A site that sets charged side chains beside an exposed hydrophobic loop asks two things of a binder: to cover nonpolar surface, and to compensate polar groups for the water they lose. The bacterial HTH hxlR-type domain-containing protein posed this problem, with arginines and lysines on its helices and strands and a loop of valines and prolines nearby.

The target sequence was: MTDKTPAEEVLCPVALTLSLIGGKWKALILWNLLEGTMRYSALRKAVPDATPKMLTQQLRELEADGLVSRTVWPVVPPRVDYALTPTGESIKPILTAMYRWGDAYLAKRNRKSCCSMKPPADE

The starting design, an 86-residue minibinder, was: MSPEEKIAKYFVKELKRKRKKAKTPALKKFYSRYIKMFKKMLKTGDYDPMYDLAATGDDGGYSNPEVKKEYKKLAKLVFEKLNAIQ

Computed backbone of the complex, before any changes:
Amino acid sequence: MTDKTPAEEVLCPVALTLSLIGGKWKALILWNLLEGTMRYSALRKAVPDATPKMLTQQLRELEADGLVSRTVWPVVPPRVDYALTPTGESIKPILTAMYRWGDAYLAKRNRKSCCSMKPPADE
Amino acid sequence: MSPEEKIAKYFVKELKRKRKKAKTPALKKFYSRYIKMFKKMLKTGDYDPMYDLAATGDDGGYSNPEVKKEYKKLAKLVFEKLNAIQ
């Protein structure tokens, strides 16, 4: 159905945030980009369960929503880099909270985090 | 043979065929550069360049219209073949 674009309507701020980062891979992509610019091939390795099609689609949506920037160089071999925009960087407190909550959840069940990225700094 | 190796061999062969028929120096140069890229991937076993190529989508930053058209076709086909190996 080609309904009106929901972004023009009033949204609950929580629902809006979920629409921007709530996809299966979006939060993980943003999490990895907190450490800096990454090539597409590096992101593939950081999120290995995402197919190339899904990863590319998620990255295009993040770019369209203004959370990541994409740079393509006309060189051989081709190079595509992704980085957080200032808006994307502003999501860090949410991602940090997700990490801390999940880590505490695992700790209560005597399980360890499997995340390869460093835990967030104490802030 | 890995799926990536099979795909790279396909493109070396296909791009050589296209280069032989190319009418302009710009297209011949384009095909030669990408043949070299795919051959290097086969030699080293590092297929990241193929995935990066697919990720550029429909625009590799080329301004020459005939090169731009051929780049779009190449990137699209690489993307399709990579998605098929699941």

All structures and binding outcomes described here were computed, not measured. Each candidate was made from the best design so far, called the template, and compared with it.

The first change, D48→L, replaced an aspartate in binder helix 3 that lay against target S41 and formed salt bridges with R44 and K45. The complex was predicted to form less readily. Leucine kept the S41 contact but neither bridge, suggesting that negative charge mattered beside these basic residues.

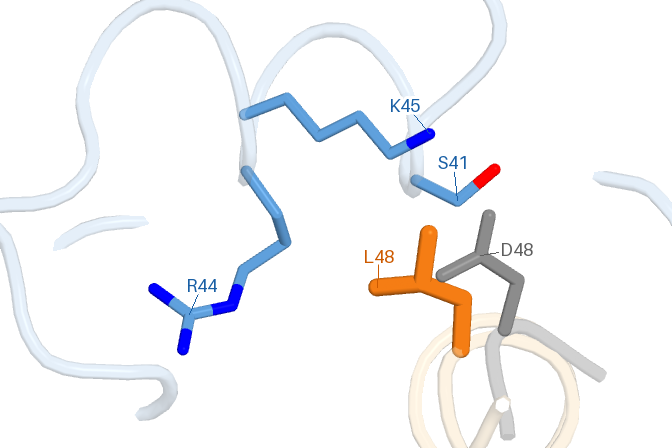
Binder change D48→L, with the old side chain in gray, the new one in orange and target S41, R44 and K45 in blue. Only one of the repeated predictions is pictured each time, with dashes for its possible hydrogen bonds; the text goes by what most predictions agree on, which may be fewer bonds.

In the same helix, L53→H altered a leucine resting on target P78. This candidate looked like a worse binder than the template in the prediction. Histidine still met P78, but its polar ring was probably a poorer partner for proline's hydrocarbon surface.

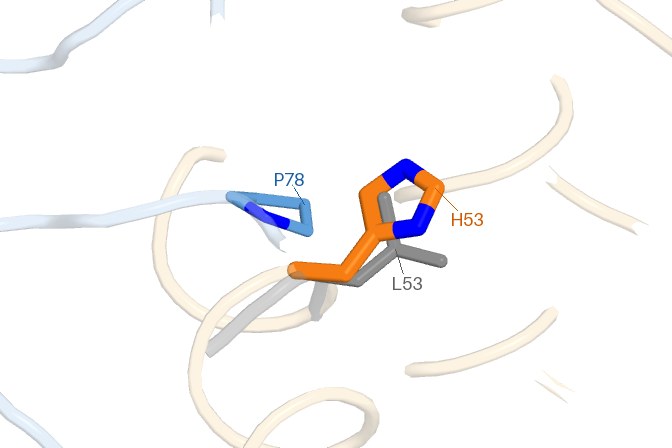
Binder change L53→H beside target P78.

F79→W enlarged a helix 4 residue that touched target K53. The binder was expected to engage the target about as before, and the template was kept. Tryptophan also reached target T56, without evident benefit.

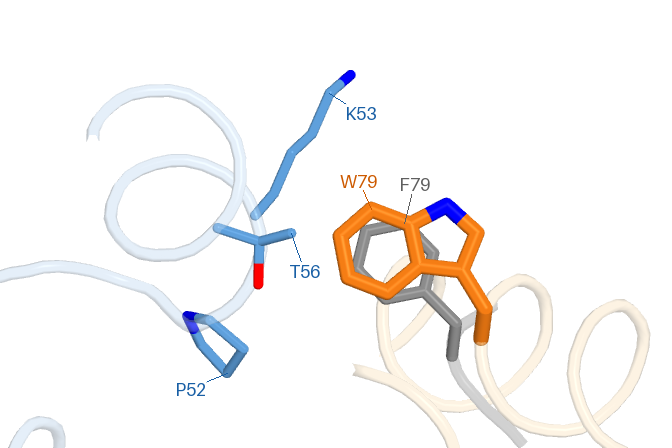
Binder change F79→W with target P52, K53 and T56.

One candidate combined D48→N, Y62→I and F79→A, altering the aspartate paired with target R44 and K45, a loop tyrosine grazing target P74 to V76, and the phenylalanine against target K53. The modelled association was weaker than the template's. No reliable placement emerged, so lost charge and lost aromatic surface remained only possible causes.

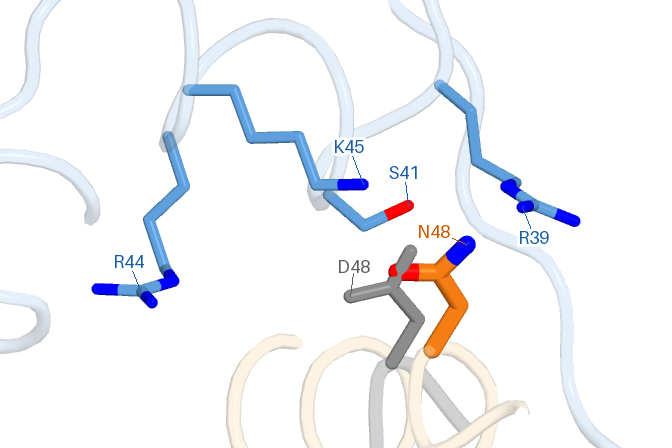
Binder change D48→N with target R39, S41, R44 and K45.

Y34→R, G60→N and N83→E were introduced together. In binder helix 2, Y34 had leaned on target V76; loop residue G60 had skimmed target V72 to P74; and N83, in helix 4, had hydrogen-bonded to the backbone of target K53. The computed verdict was impairment. Glutamate preserved that bond and asparagine remained peripheral, while arginine only brushed target V75 and V76. Lost aromatic packing was a plausible cause, although binder M37 gained contact with target P78.

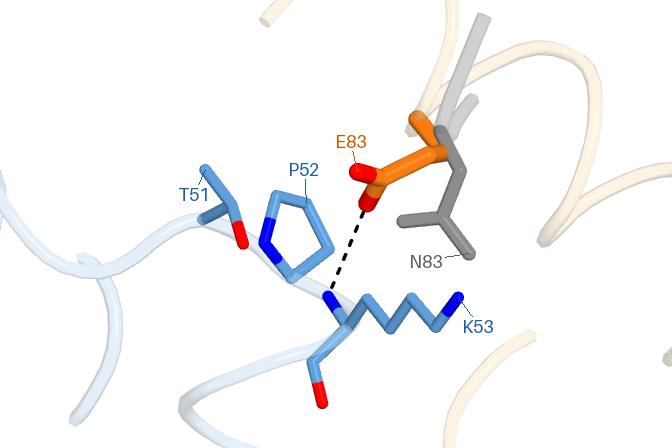
Binder change N83→E with target T51, P52 and K53.

R33→F, D52→E and N83→Q altered, respectively, a helix 2 contact with target V76, a helix 3 aspartate engaging target R39 and the S41 backbone, and the partner of target K53. The complex was predicted to assemble less readily. Its geometry was too uncertain to show which change was responsible.

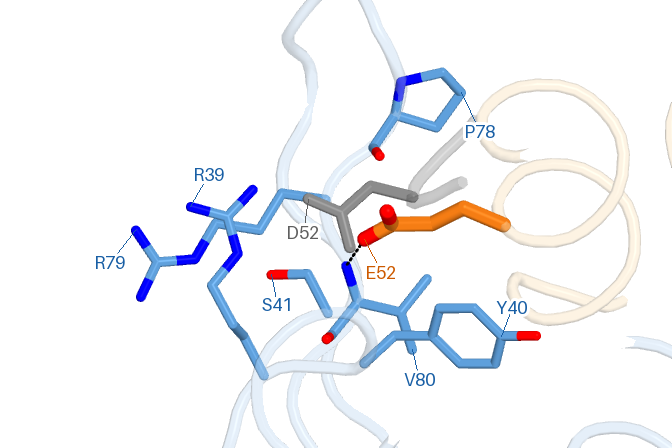
Binder change D52→E with target R39 to S41 and P78 to V80.

Y71→H replaced a helix 4 tyrosine that scarcely reached target P78. In the model this looked like a far better binder, and it became the template. Histidine made no persistent target contact, while binder A55 gained packing against target V80. The smaller ring may have let helix 3 settle differently, but the contacts did not explain so large a gain.

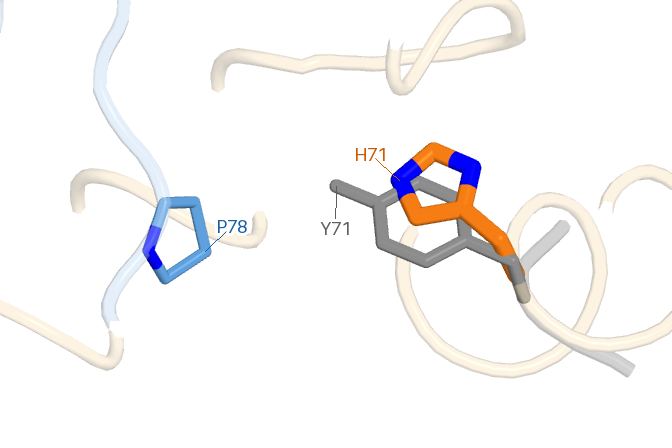
Binder change Y71→H near target P78.

R33→E reversed the charge of a residue lying on target V76. Predicted binding was about as before, and the change was not retained. Glutamate still touched V76, and binder F79 gained target P52. The valine contact probably relied on the methylene groups common to arginine and glutamate.

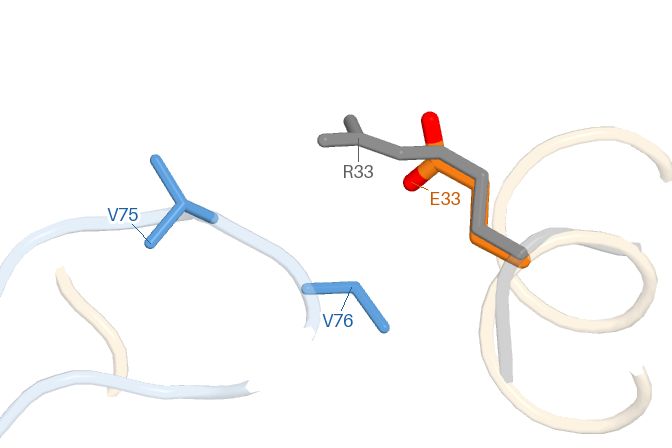
Binder change R33→E with target V75 and V76.

M37→Y exchanged a helix 2 methionine that covered target V76 and P77. The computed association was far weaker than the template's. Tyrosine extended to target P78 and binder D59 gained a salt bridge to target R70, whereas binder Y62 left target P74. Despite the added contacts, a rigid ring may have fitted this loop less well than a flexible chain.

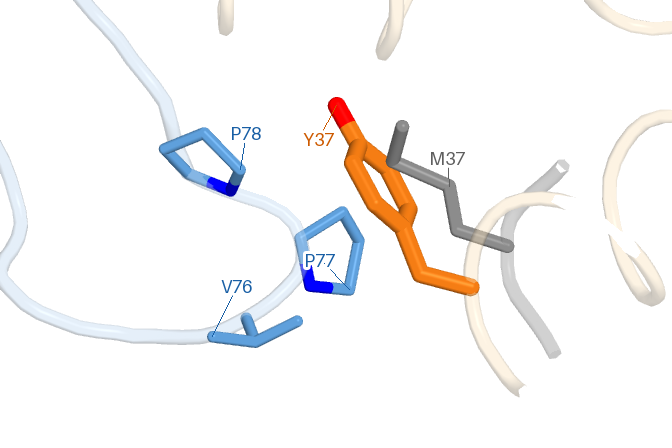
Binder change M37→Y with target V76, P77 and P78.

L53→F, A55→L and G61→Y all added bulk. The leucine had touched target P78, the helix 3 alanine target Y40, R70 and V80, and the loop glycine, faintly, target V72 and P74. The prediction was impaired binding. Phenylalanine kept P78, leucine added target T56, and tyrosine bonded to the backbone of target W73, but binder D52 lost its hydrogen bonds to target S41. The combined bulk may have displaced this polar anchor.

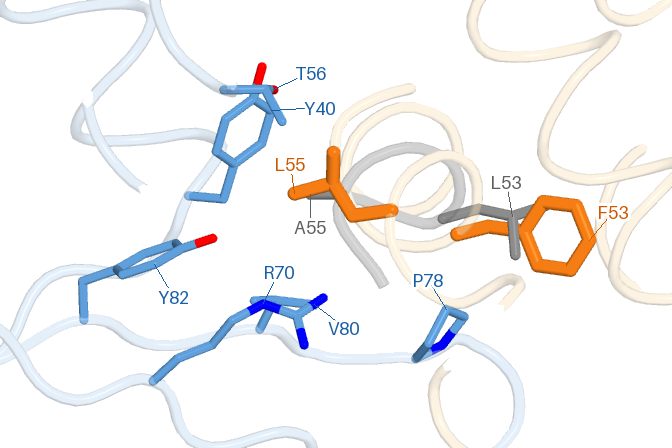
Binder changes A55→L and L53→F with target Y40, T56, R70, P78 and V80.

G57→W replaced the glycine just beyond helix 3, which lightly touched target R70. The complex was expected to form less readily. Tryptophan merely grazed target T56 and R60, and binder T56 lost its backbone hydrogen bond to target R70. Glycine's conformational freedom had perhaps supported that bond.

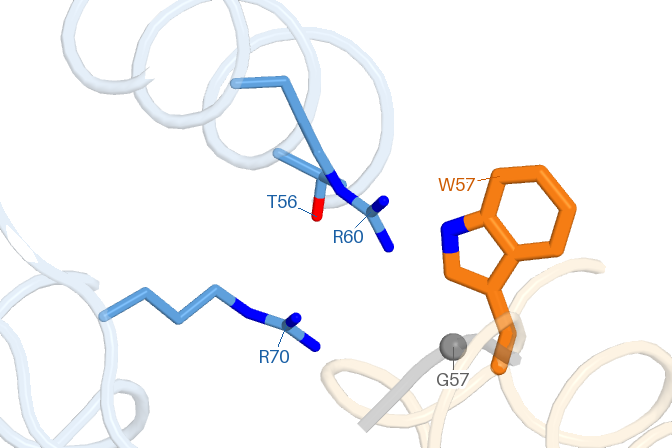
Binder change G57→W with target T56, R60 and R70.

Another candidate joined D48→Q, Y51→Q and G61→M. The aspartate had paired with target K45, the helix 3 tyrosine had rested on target Y40, R44 and P52, and the glycine had approached target V72 and P74. It looked like a far worse binder in the computation. Binder Q48 hydrogen-bonded to target S41 but lacked the salt bridge, and binder Q51 retained only target Y40. These losses probably outweighed methionine's new packing on target V72, P74 and P78.

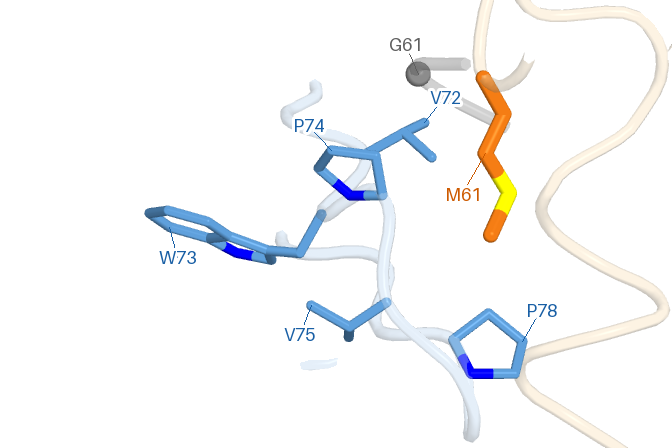
Binder change G61→M with target V72, W73, P74, V75 and P78.

Y34→K replaced a ring that lay across target V76 and P78. The binder was predicted to engage the target far less readily. Lysine found no lasting partner, and binder R33 and M37 both lost target V76, suggesting that the tyrosine had helped seat helix 2 on the hydrophobic loop.

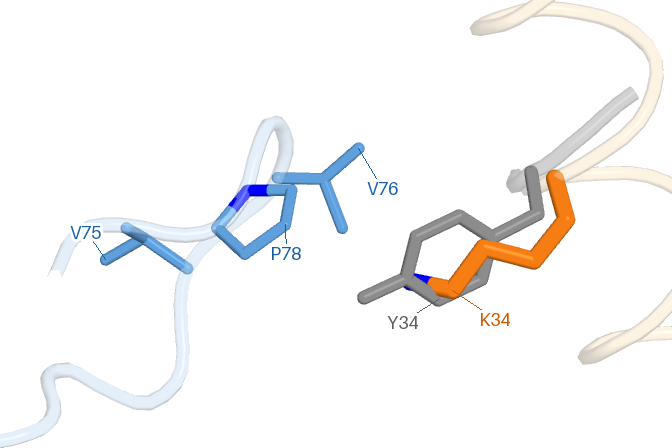
Binder change Y34→K with target V75, V76 and P78.

R33→E returned alongside T44→K and G60→M. The arginine had touched target V76, the helix 2 threonine had no regular partner, and the glycine had skimmed target V72 to P74. The modelled association was stronger, and all three changes entered the template. Glutamate kept V76, lysine stayed unengaged, and methionine settled on target P74 and P78. Binder D59 also bridged to target R70, as it had in some poorer candidates. Since R33→E alone had been neutral, covering the prolines was a likely explanation, though G60→M was never isolated.

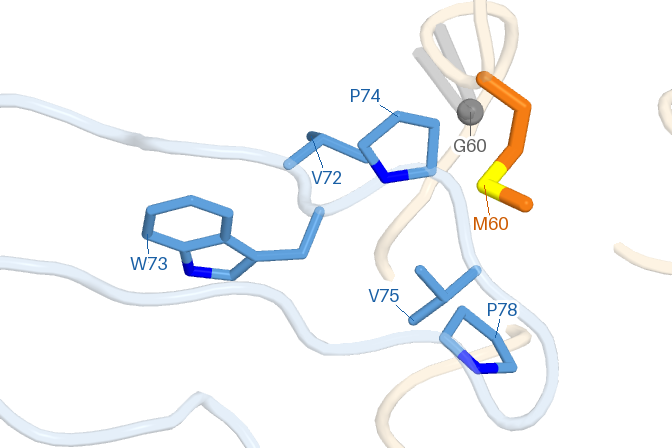
Binder change G60→M with target V72 to V75 and P78.

P49→D replaced a helix 3 proline that sat against target P77. The computed verdict was improvement, and the change was carried forward. Aspartate kept that contact and formed a salt bridge with target R39, while binder D59 gained one with target R60. Better charge complementarity probably accounted for the gain.

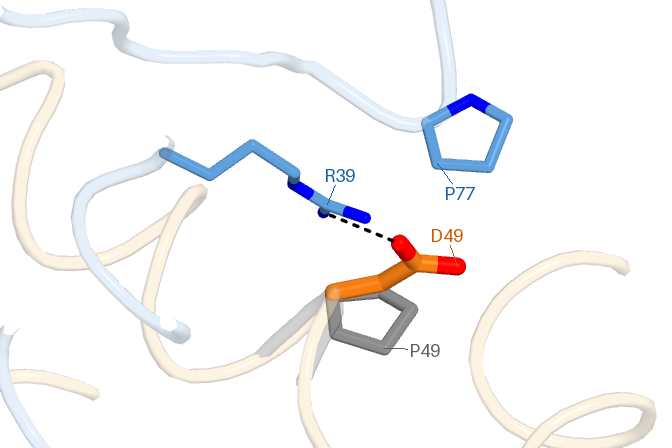
Binder change P49→D with target R39 and P77.

E80→D shortened a helix 4 side chain with no sustained target contact. The complex was predicted to form about as readily, and the template stood. Aspartate likewise made no lasting contact, consistent with a conservative change outside the interface.

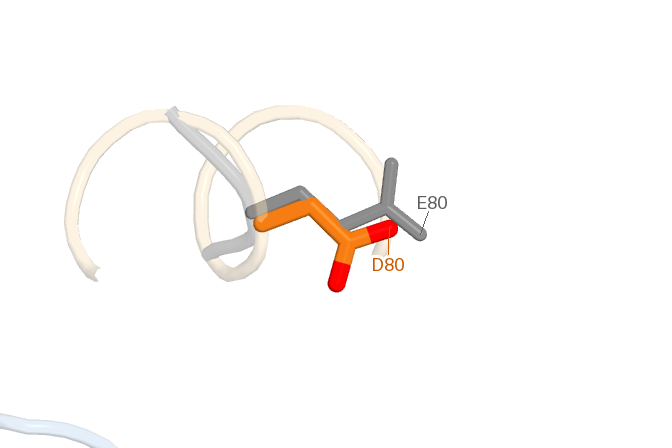
Binder change E80→D, with no target residue close enough to be drawn.

L53→E, D59→Y and F79→L altered the leucine on target P78, the loop aspartate bridging target R60 and R70, and the ring against target P52, K53 and T56. The candidate looked like a worse binder in the prediction. Glutamate stayed on P78, tyrosine traded the bridges for a hydrogen bond to target E63 and contact with V72, and leucine kept only P52. Binder T56 also lost its backbone bond to target R70. Misplaced charge, lost ion pairs and reduced packing could each have contributed.

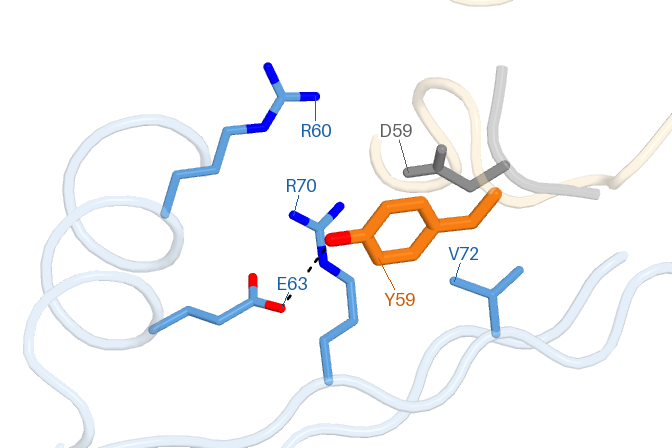
Binder change D59→Y with target R60, E63, R70 and V72.

The best design therefore carried R33→E, T44→K, P49→D, G60→M and Y71→H. It had a confidently modelled interface and was predicted to bind far better than the starting design.

Its sequence was: MSPEEKIAKYFVKELKRKRKKAKTPALKKFYSEYIKMFKKMLKKGDYDDMYDLAATGDDMGYSNPEVKKEHKKLAKLVFEKLNAIQ

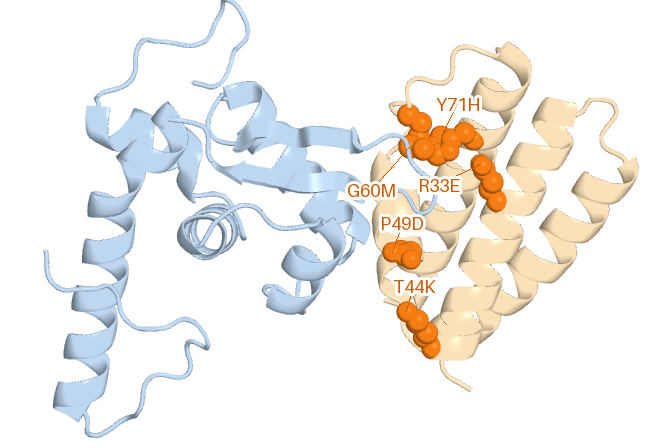
The final complex, with the target in pale blue, the binder in pale orange and side chains that differ from the start as orange spheres.

Overall, the predictions favored acidic side chains opposite the target's basic ones: binder D48 facing target K45, binder D49 and D52 facing target R39, and binder D59 facing target R60 and R70. The target's valine and proline loop was best covered by an aromatic ring at binder position 34, leucine at 53 and flexible methionines at 37 and probably 60. Binder Y51 and F79 supplied aromatic packing on the target helices, while binder A55, T56 and N83 added hydrogen bonds involving the backbone. Histidine was strongly preferred to tyrosine at binder position 71, apparently through an indirect effect. The predictions disfavored removing the acid at 48, placing a basic side chain at 34 or a polar one at 53, and introducing large rings at 37 or 57, even where new contacts appeared.